Side-chain replacements in a minibinder against thioredoxin

The target was thioredoxin from Bacteriovoracaceae.

Target sequence: MSSKIVTEKNISEVLNQYEIVILDFWASWCEPCKIFGPIFDTVAKKHPDIFFGKVNTETEHLLASDFNIRSIPTLVILKQKTIILEQSGSIPEYLLNKIVGEARNIDVDSLDKEND

Starting binder sequence: NRAALTALAYKLVAEIIAAGGKGKIPTLPEIYKAERKLKRKGKYSDEEVDEIVEIMLEERKRLLAQQ

Predicted starting complex, target first:
């Protein structure tokens, strides 16, 4: 499944349905976003168990604010509704694949114990 | 008891607002962090936690509409 559009209206449902959710925050004026978008789509097709969503910061001001987005493109990975990684800038496909693999191995419960 | 779940949801929202300063509205990451803490403590069933979170999300929507 390729990437999907994420908005304020659907993000809660997405987070409830998928263990791992990866968000690409972008804008139409952002030239590096145009390079990263196709890379994100390519990786999304390889991981149908993970939700890959694109957030247009031009229309989704609240989501950009909630996630404290300060530059674009920014990749945010959530596991079990917890932000586990935030990566600024366009990255190559092999690195995105590596990051996805690492996200699968992160134990969110272990992080919760440390942060109590 | 529904009244107790509602009271807890409002208390959790108030705690987030108090920590964040003037004009603070709870963010989605903050609400879901509260959800995880509730589940970890094990005091409430999954269904009760879901209800608390829905009330928190509804209160967030109400606060946003007041801007």
């Amino acid at each position: 499944m390729s990437s999907k559009i994420v908005t304020e209206k659907n993000i809660s449902e997405v987070l409830n349905q998928y263990e791992i959710v990866i968000l690409d925050f972008w804008a139409s004026w952002c030239e590096p976003c145009k390079i990263f978008g196709p890379i994100f789509d390519t990786v999304a097709k390889k991981h149908p168990d993970i939700f890959f969503g694109k957030v247009n910061t031009e229309t989704e001001h609240l989501l950009a604010s909630d996630f404290n987005i300060r530059s674009i493109p920014t990749l945010v990975i959530l596991k079990q509704k917890t932000i586990i990684l935030e990566q600024s800038g366009s990255i190559p496909e092999y690195l995105l694949n590596k990051i996805v693999g690492e996200a699968r191995n992160i134990d969110v419960d272990s992080l919760d114990k440390e942060n109590d | 008891n529904r009244a107790a779940l509602t009271a807890l949801a409002y208390k959790l929202v108030a705690e987030i607002i108090a920590a964040g300063g003037k004009g603070k509205i709870p963010t989605l990451p903050e609400i879901y962090k509260a959800e995880r803490k509730l589940k970890r403590k094990g005091k409430y069933s999954d269904e009760e936690v879901d209800e608390i979170v829905e009330i928190m999300l509804e209160e967030r929507k109400r606060l946003l509409a007041q801007q």

All structures and binding effects described here were predicted by a model, and none was measured experimentally.

1. The starting design served as the first baseline, and Y32K and R36Q were made together in its helix 2. Y32 had hydrogen-bonded to target S12 and rested against L15 and K81, while R36 had hydrogen-bonded to target T82 and formed a salt bridge with D112. The variant was predicted to bind far worse and was dropped. The model could not place it reliably on the target. Lost aromatic packing, a lost salt bridge or a new positive charge near target K81 could each have contributed.

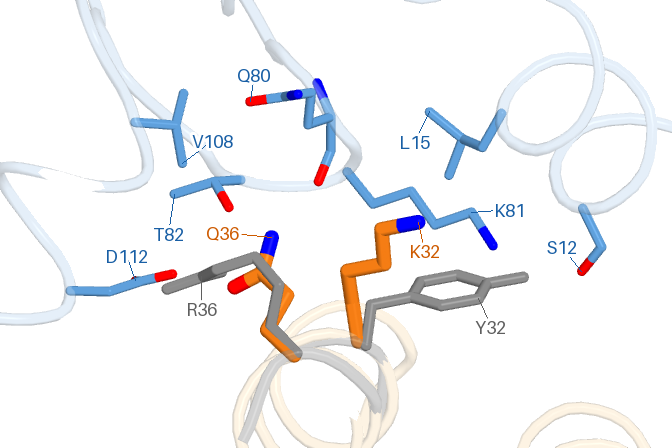
Y32K and R36Q, laid onto the baseline's pose near target S12, L15, K81, T82 and D112, with old side chains in gray, new ones in orange and target residues in blue. In every panel, a dashed line is a polar contact in that particular model; only those that persist from model to model count as bonds in the text.

2. Y32R and R36W replaced the same binder residues, the tyrosine beside target L15 and K81 and the arginine that reached target T82 and D112. This pair was expected to reduce affinity greatly, so the baseline stood. No dependable binding arrangement emerged. Arginine may have been unwelcome near target K81, and tryptophan could not supply a salt bridge, but the effects were not separable.

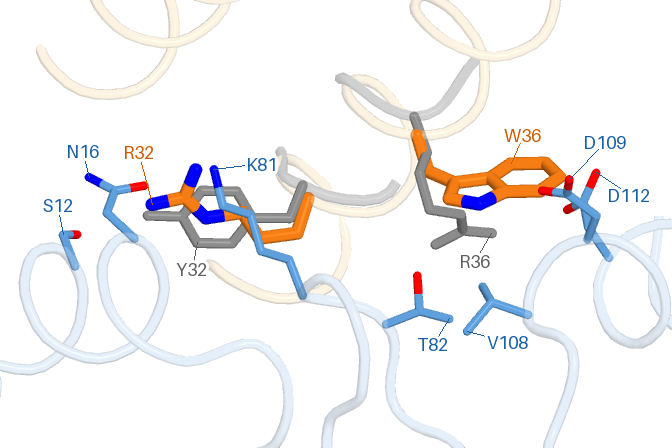
Y32R and R36W, with target S12, K81, T82 and D112.

3. R40L, in helix 2, replaced an arginine that formed salt bridges with target D112 and D116. Predicted binding was about the same, and R40 stayed. The leucine still lay against target D112 but could not pair with either charge. This suggested that those salt bridges, near the end of the target chain, added little.

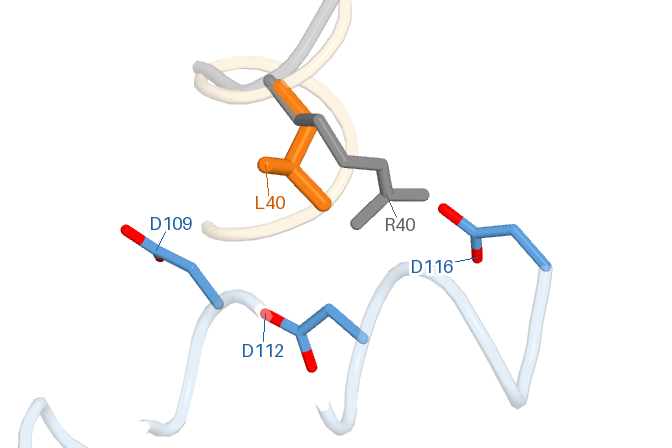
R40L, with target D109, D112 and D116.

4. R36K in helix 2 and R60K in helix 3 shortened both side chains while keeping their charge. R36 had engaged target T82 and D112, and R60 had paired with target E8 and D66 while touching L62. Together the replacements were expected neither to help nor to hurt, and the variant was not adopted. K36 only grazed target Q80, T82 and V108, K60 kept the bridge to target D66, and binder R40 stopped packing against target D112. Either both replacements were neutral or their effects cancelled.

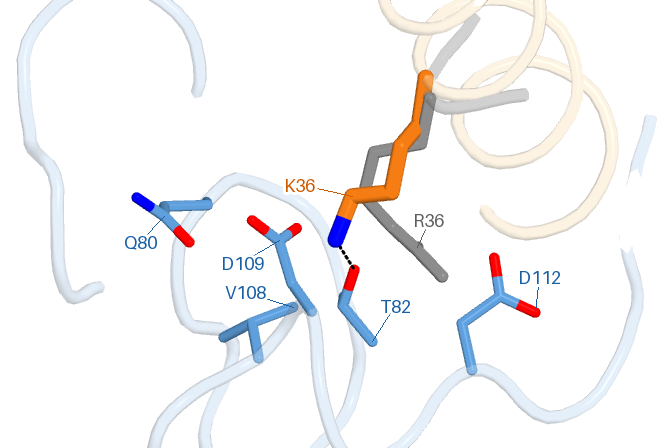
R36K, with target Q80, T82, V108 and D112.

5. L64I altered a helix 3 leucine that leaned on target L62. The model found no real difference in binding, and leucine was retained. Isoleucine touched the same residue, so this hydrophobic contact appeared to tolerate a change in branching.

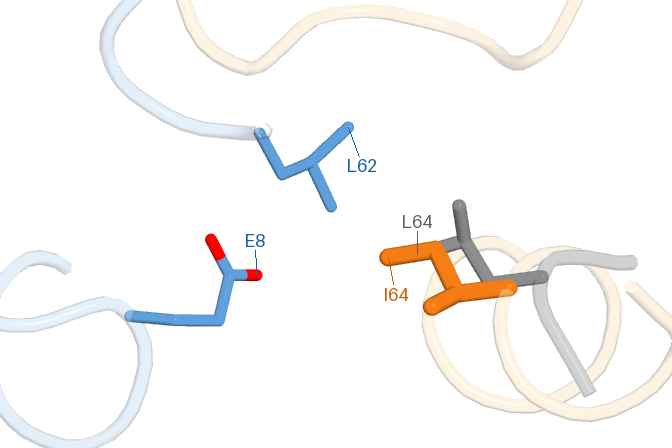
L64I, with target E8 and L62.

6. L28I made the same exchange in helix 2, where the backbone of L28 hydrogen-bonded to target D66. Expected affinity was essentially unchanged, and the baseline stood. The bond persisted with I28, probably because a main-chain interaction depends little on the side chain as long as the helix stays in place.

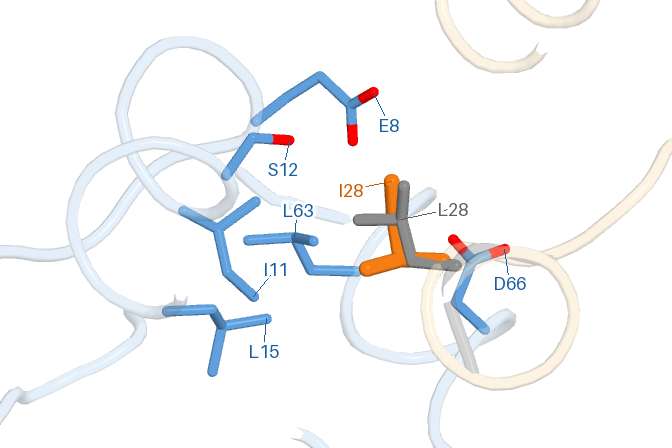
L28I, with target I11, L15, L63 and D66.

7. R60E reversed the charge of the helix 3 arginine that paired with target E8 and D66. By the model, the variant was far less likely to bind, and it was discarded. Its position on the target was uncertain. The likely cause was repulsion, since a carboxylate now occupied a site facing acidic side chains.

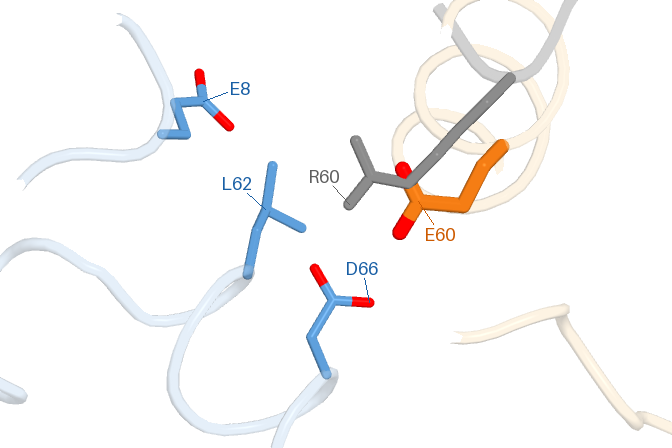
R60E, with target E8, L62 and D66.

8. P29F replaced the proline near the start of helix 2, which nestled against target D66, F67 and I83. The result was a much poorer predicted binder, and proline stayed. No trustworthy complex was obtained. Although the patch was partly hydrophobic, a phenyl ring may have been too large for it, and the rigidity of proline may also have shaped the first turn of the helix.

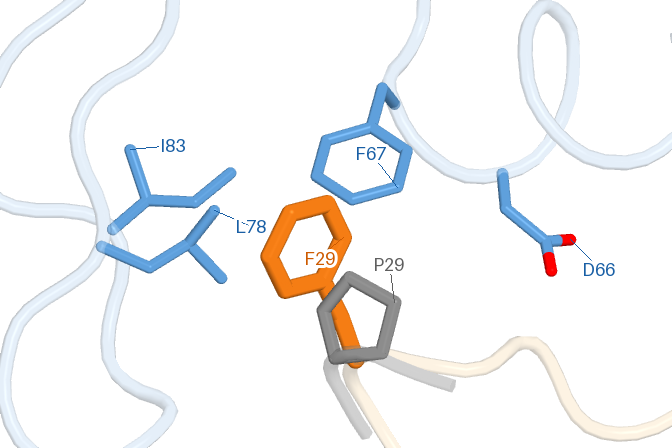
P29F, with target D66, F67, L78 and I83.

9. E35Y and R36F put aromatic rings at adjacent helix 2 positions. E35 had formed a salt bridge with target K81, and R36 had bonded to target T82 and D112. The pair was expected to hurt binding severely and was not kept. The model gave no reliable contacts to inspect. Removing charges that complemented the target was a plausible cause, though neither replacement could be blamed individually.

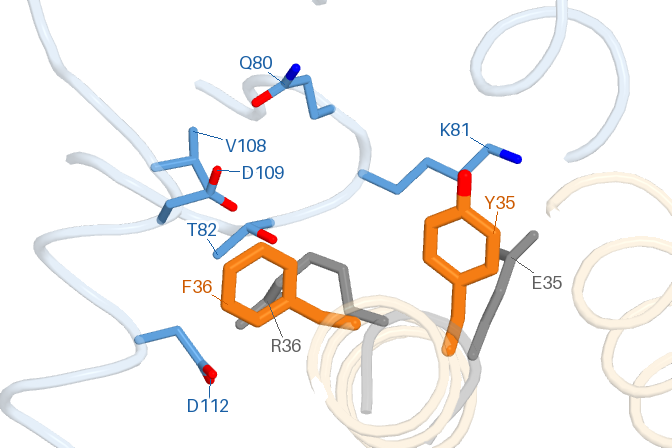
E35Y and R36F, with target K81, T82, D109 and D112.

10. L57Q changed a helix 3 leucine that only brushed target S12. The variant was predicted to bind worse, so L57 remained. Glutamine did gain a hydrogen bond to target S12, and the contacts therefore did not explain the loss. Perhaps leucine supported the binder's own packing, or the new bond did not repay the cost of stripping water from an amide.

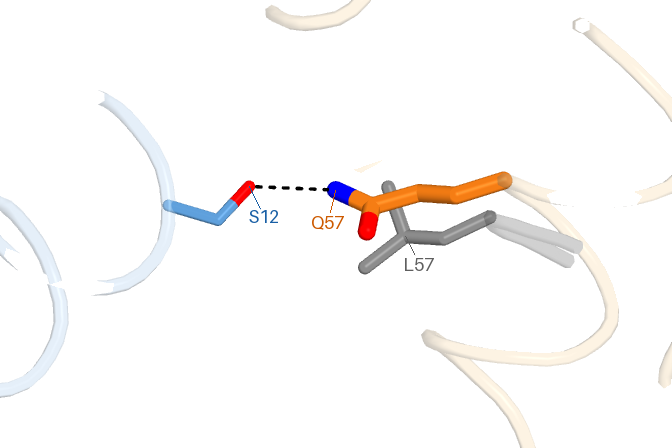
L57Q, with target S12.

11. E35D shortened the helix 2 partner of target K81, and L64M replaced the helix 3 leucine beside target L62. The combination was expected to reduce affinity and was set aside. D35 kept the salt bridge, while M64 touched target E8 as well as L62, so no lost contact accounted for the result. Poorer bridge geometry and the greater flexibility of methionine were both possibilities.

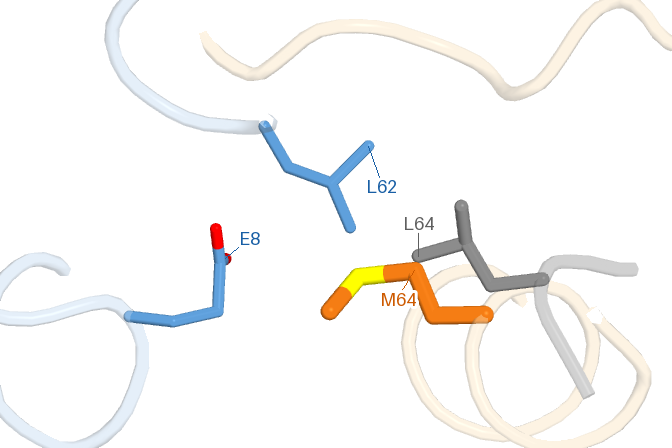
L64M, with target E8 and L62.

12. Y32I exchanged the tyrosine that met target S12, L15 and K81 for a smaller aliphatic residue. The model rated this variant far less likely to bind, and the baseline was unchanged. It could not be positioned with any certainty. Isoleucine branches at the beta carbon, close to the backbone, and may have fitted helix 2 poorly or failed to reach the surface that the ring had covered.

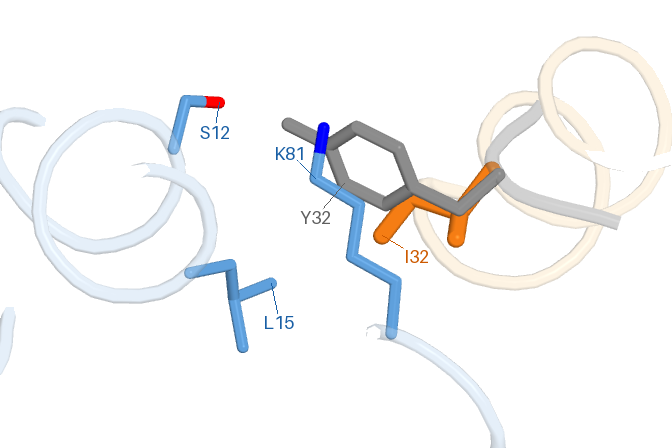
Y32I, with target S12, L15 and K81.

13. R60K was made alone, at the arginine that bridged to target E8 and D66 and lay against L62. This variant was predicted to bind better and became the baseline. K60 retained just the salt bridge to target D66, so the contacts offered no clear reason for the gain, although lysine may have fitted that charge more comfortably. Since variant 4 differed from this one only by R36K, that replacement had apparently offset the benefit.

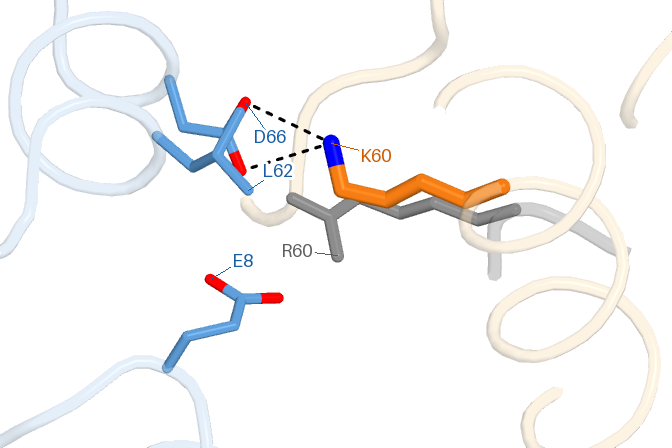
R60K, with target E8, L62 and D66.

14. R36Q was made on the baseline carrying K60, in which R36 hydrogen-bonded to target T82, touched V108 and formed salt bridges with D109 and D112. It gave a poorer predicted binder, and arginine was kept. Glutamine made only glancing contact with target Q80 and K81, and binder R40 lost its bridge to target D116. Taken with the lysine result, this suggested that the site called for arginine's reach and hydrogen-bonding head as well as its charge.

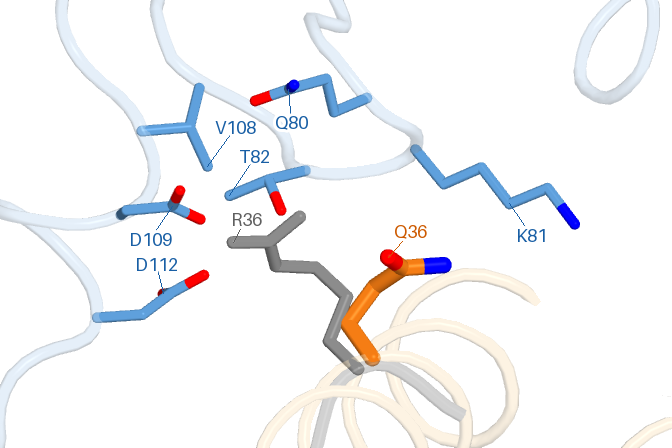
R36Q, with target Q80, K81, T82, V108, D109 and D112.

15. K60D put a short acid in place of the lysine paired with target D66. It was expected to reduce affinity sharply and was rejected. The model settled on no credible complex. As with glutamate in variant 7, repulsion from target E8 and D66 was the likely explanation.

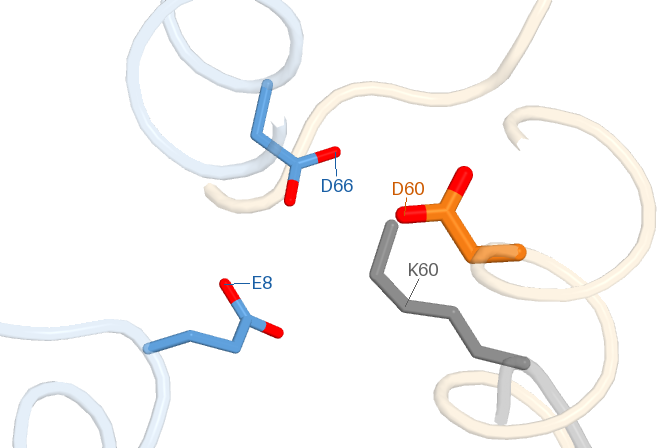
K60D, with target E8 and D66.

16. L5R in helix 1 was combined with Y32L in helix 2. L5 had no lasting contact with the target, whereas Y32 hydrogen-bonded to target S12 and lay against L15 and K81. The pair was expected to enhance affinity, and both replacements entered the baseline. R5 made no consistent contact either, and L32 kept the packing against target L15 and K81 without the hydrogen bond, which thus appeared dispensable. Leucine favors helices and branches farther out than isoleucine, which might explain the contrast with variant 12. However, the binders also differed at positions 5 and 60, and neither new replacement could be given the credit alone.

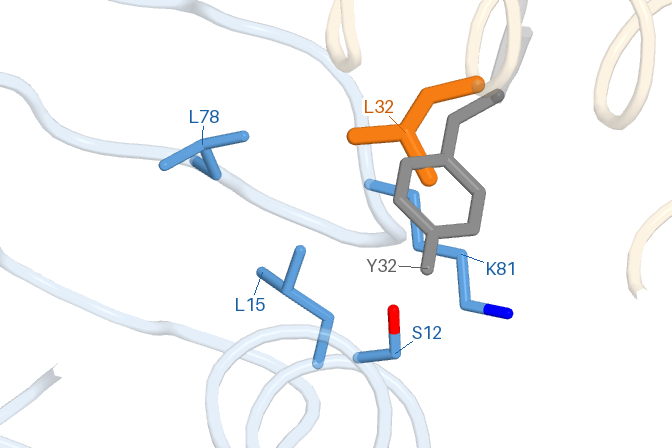
Y32L, with target S12, L15, L78 and K81.

17. Y10K replaced a helix 1 tyrosine that did not consistently touch the target. The variant was a better predicted binder and was carried forward. K10 also lacked a stable target contact, and binder R36 lost its salt bridge to target D109, so the interface did not explain the improvement. An effect on the binder's own fold or overall charge was possible.

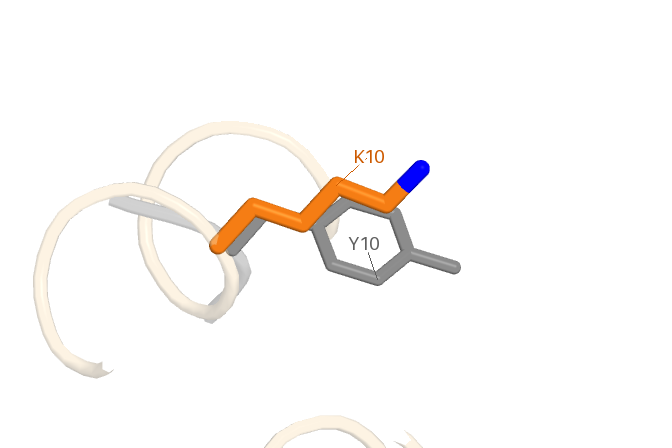
Y10K, with no target residue near enough to be drawn.

18. T27A trimmed the loop residue just before helix 2, which sat against target D66. The replacement was expected to hurt binding, and threonine stayed. Alanine still touched target D66, leaving the cause unclear. A threonine in such a position often caps the following helix through its hydroxyl group, which alanine lacks.

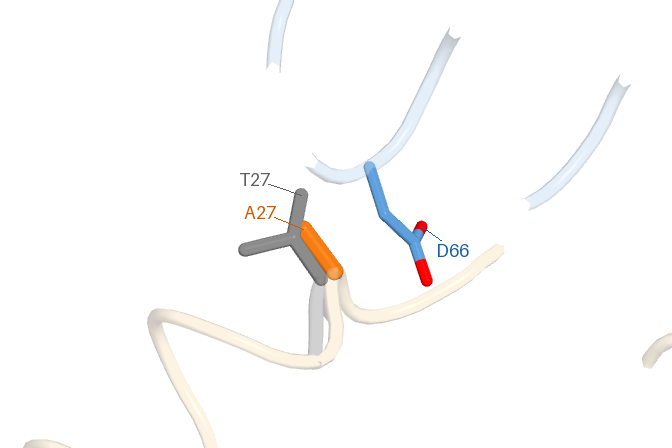
T27A, with target D66.

19. E30D shortened a helix 2 glutamate that had no regular partner on the target. By the model, the variant was about as likely to bind as the baseline, which was retained. D30 found no regular partner either. Binder R40 and K60 lost their packing against target D112 and L62, respectively, which suggested that those contacts were of minor importance.

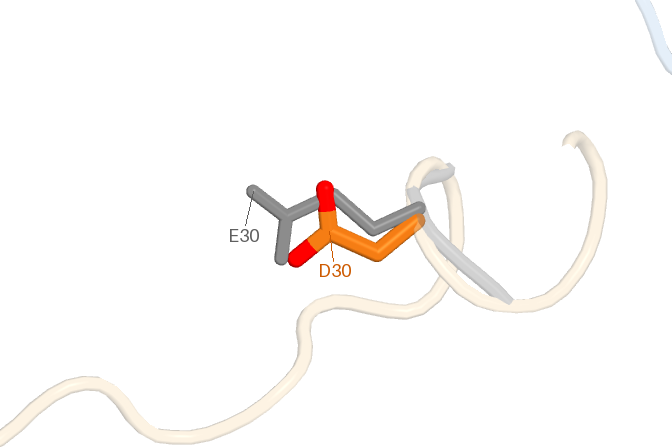
E30D, with no target residue close enough to show.

The best design overall was variant 17, which carried L5R, Y10K, Y32L and R60K. It was predicted to bind far better than the starting design, and its interface was modelled with confidence.

Final binder sequence: NRAARTALAKKLVAEIIAAGGKGKIPTLPEILKAERKLKRKGKYSDEEVDEIVEIMLEEKKRLLAQQ

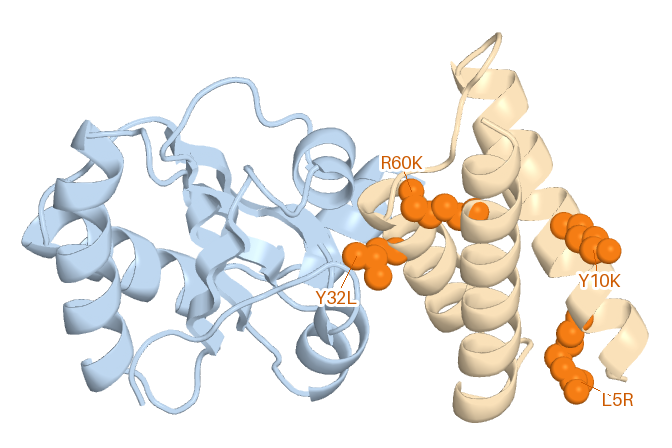
The whole final complex, with the target in pale blue, the binder in pale orange and the side chains that differ from the start as orange spheres.

The predictions favored a binder that laid helix 2 across the target's hydrophobic residues. Binder L28 touched target I11, P29 met target F67 and I83, and L32 covered target L15 and K81. Position 28, whose backbone bonded to target D66, accepted leucine or isoleucine. Proline was strongly preferred to phenylalanine at 29, and threonine was preferred to alanine at 27. Position 32 accommodated leucine or tyrosine, whereas isoleucine fared very poorly, as did the paired replacements that put lysine or arginine there. On helix 3, either leucine or isoleucine at 64 served against target L62.

Around this packing, the predictions favored complementary charges. Binder position 60 needed a positive side chain facing target D66, with lysine the best of those tried and acids clearly to be avoided. Arginine was preferred at 36, reaching target T82 and D112. Glutamate at 35 remained the partner of target K81, although it was never replaced alone, while the charge at binder position 40 appeared optional. The model also favored keeping leucine at 57 over gaining a hydrogen bond through glutamine, and it preferred lysine to tyrosine at 10, away from the interface. Above all, the predictions favored preserving the close fit at binder positions 29 and 32, the arginine at 36 and the positive charge at 60.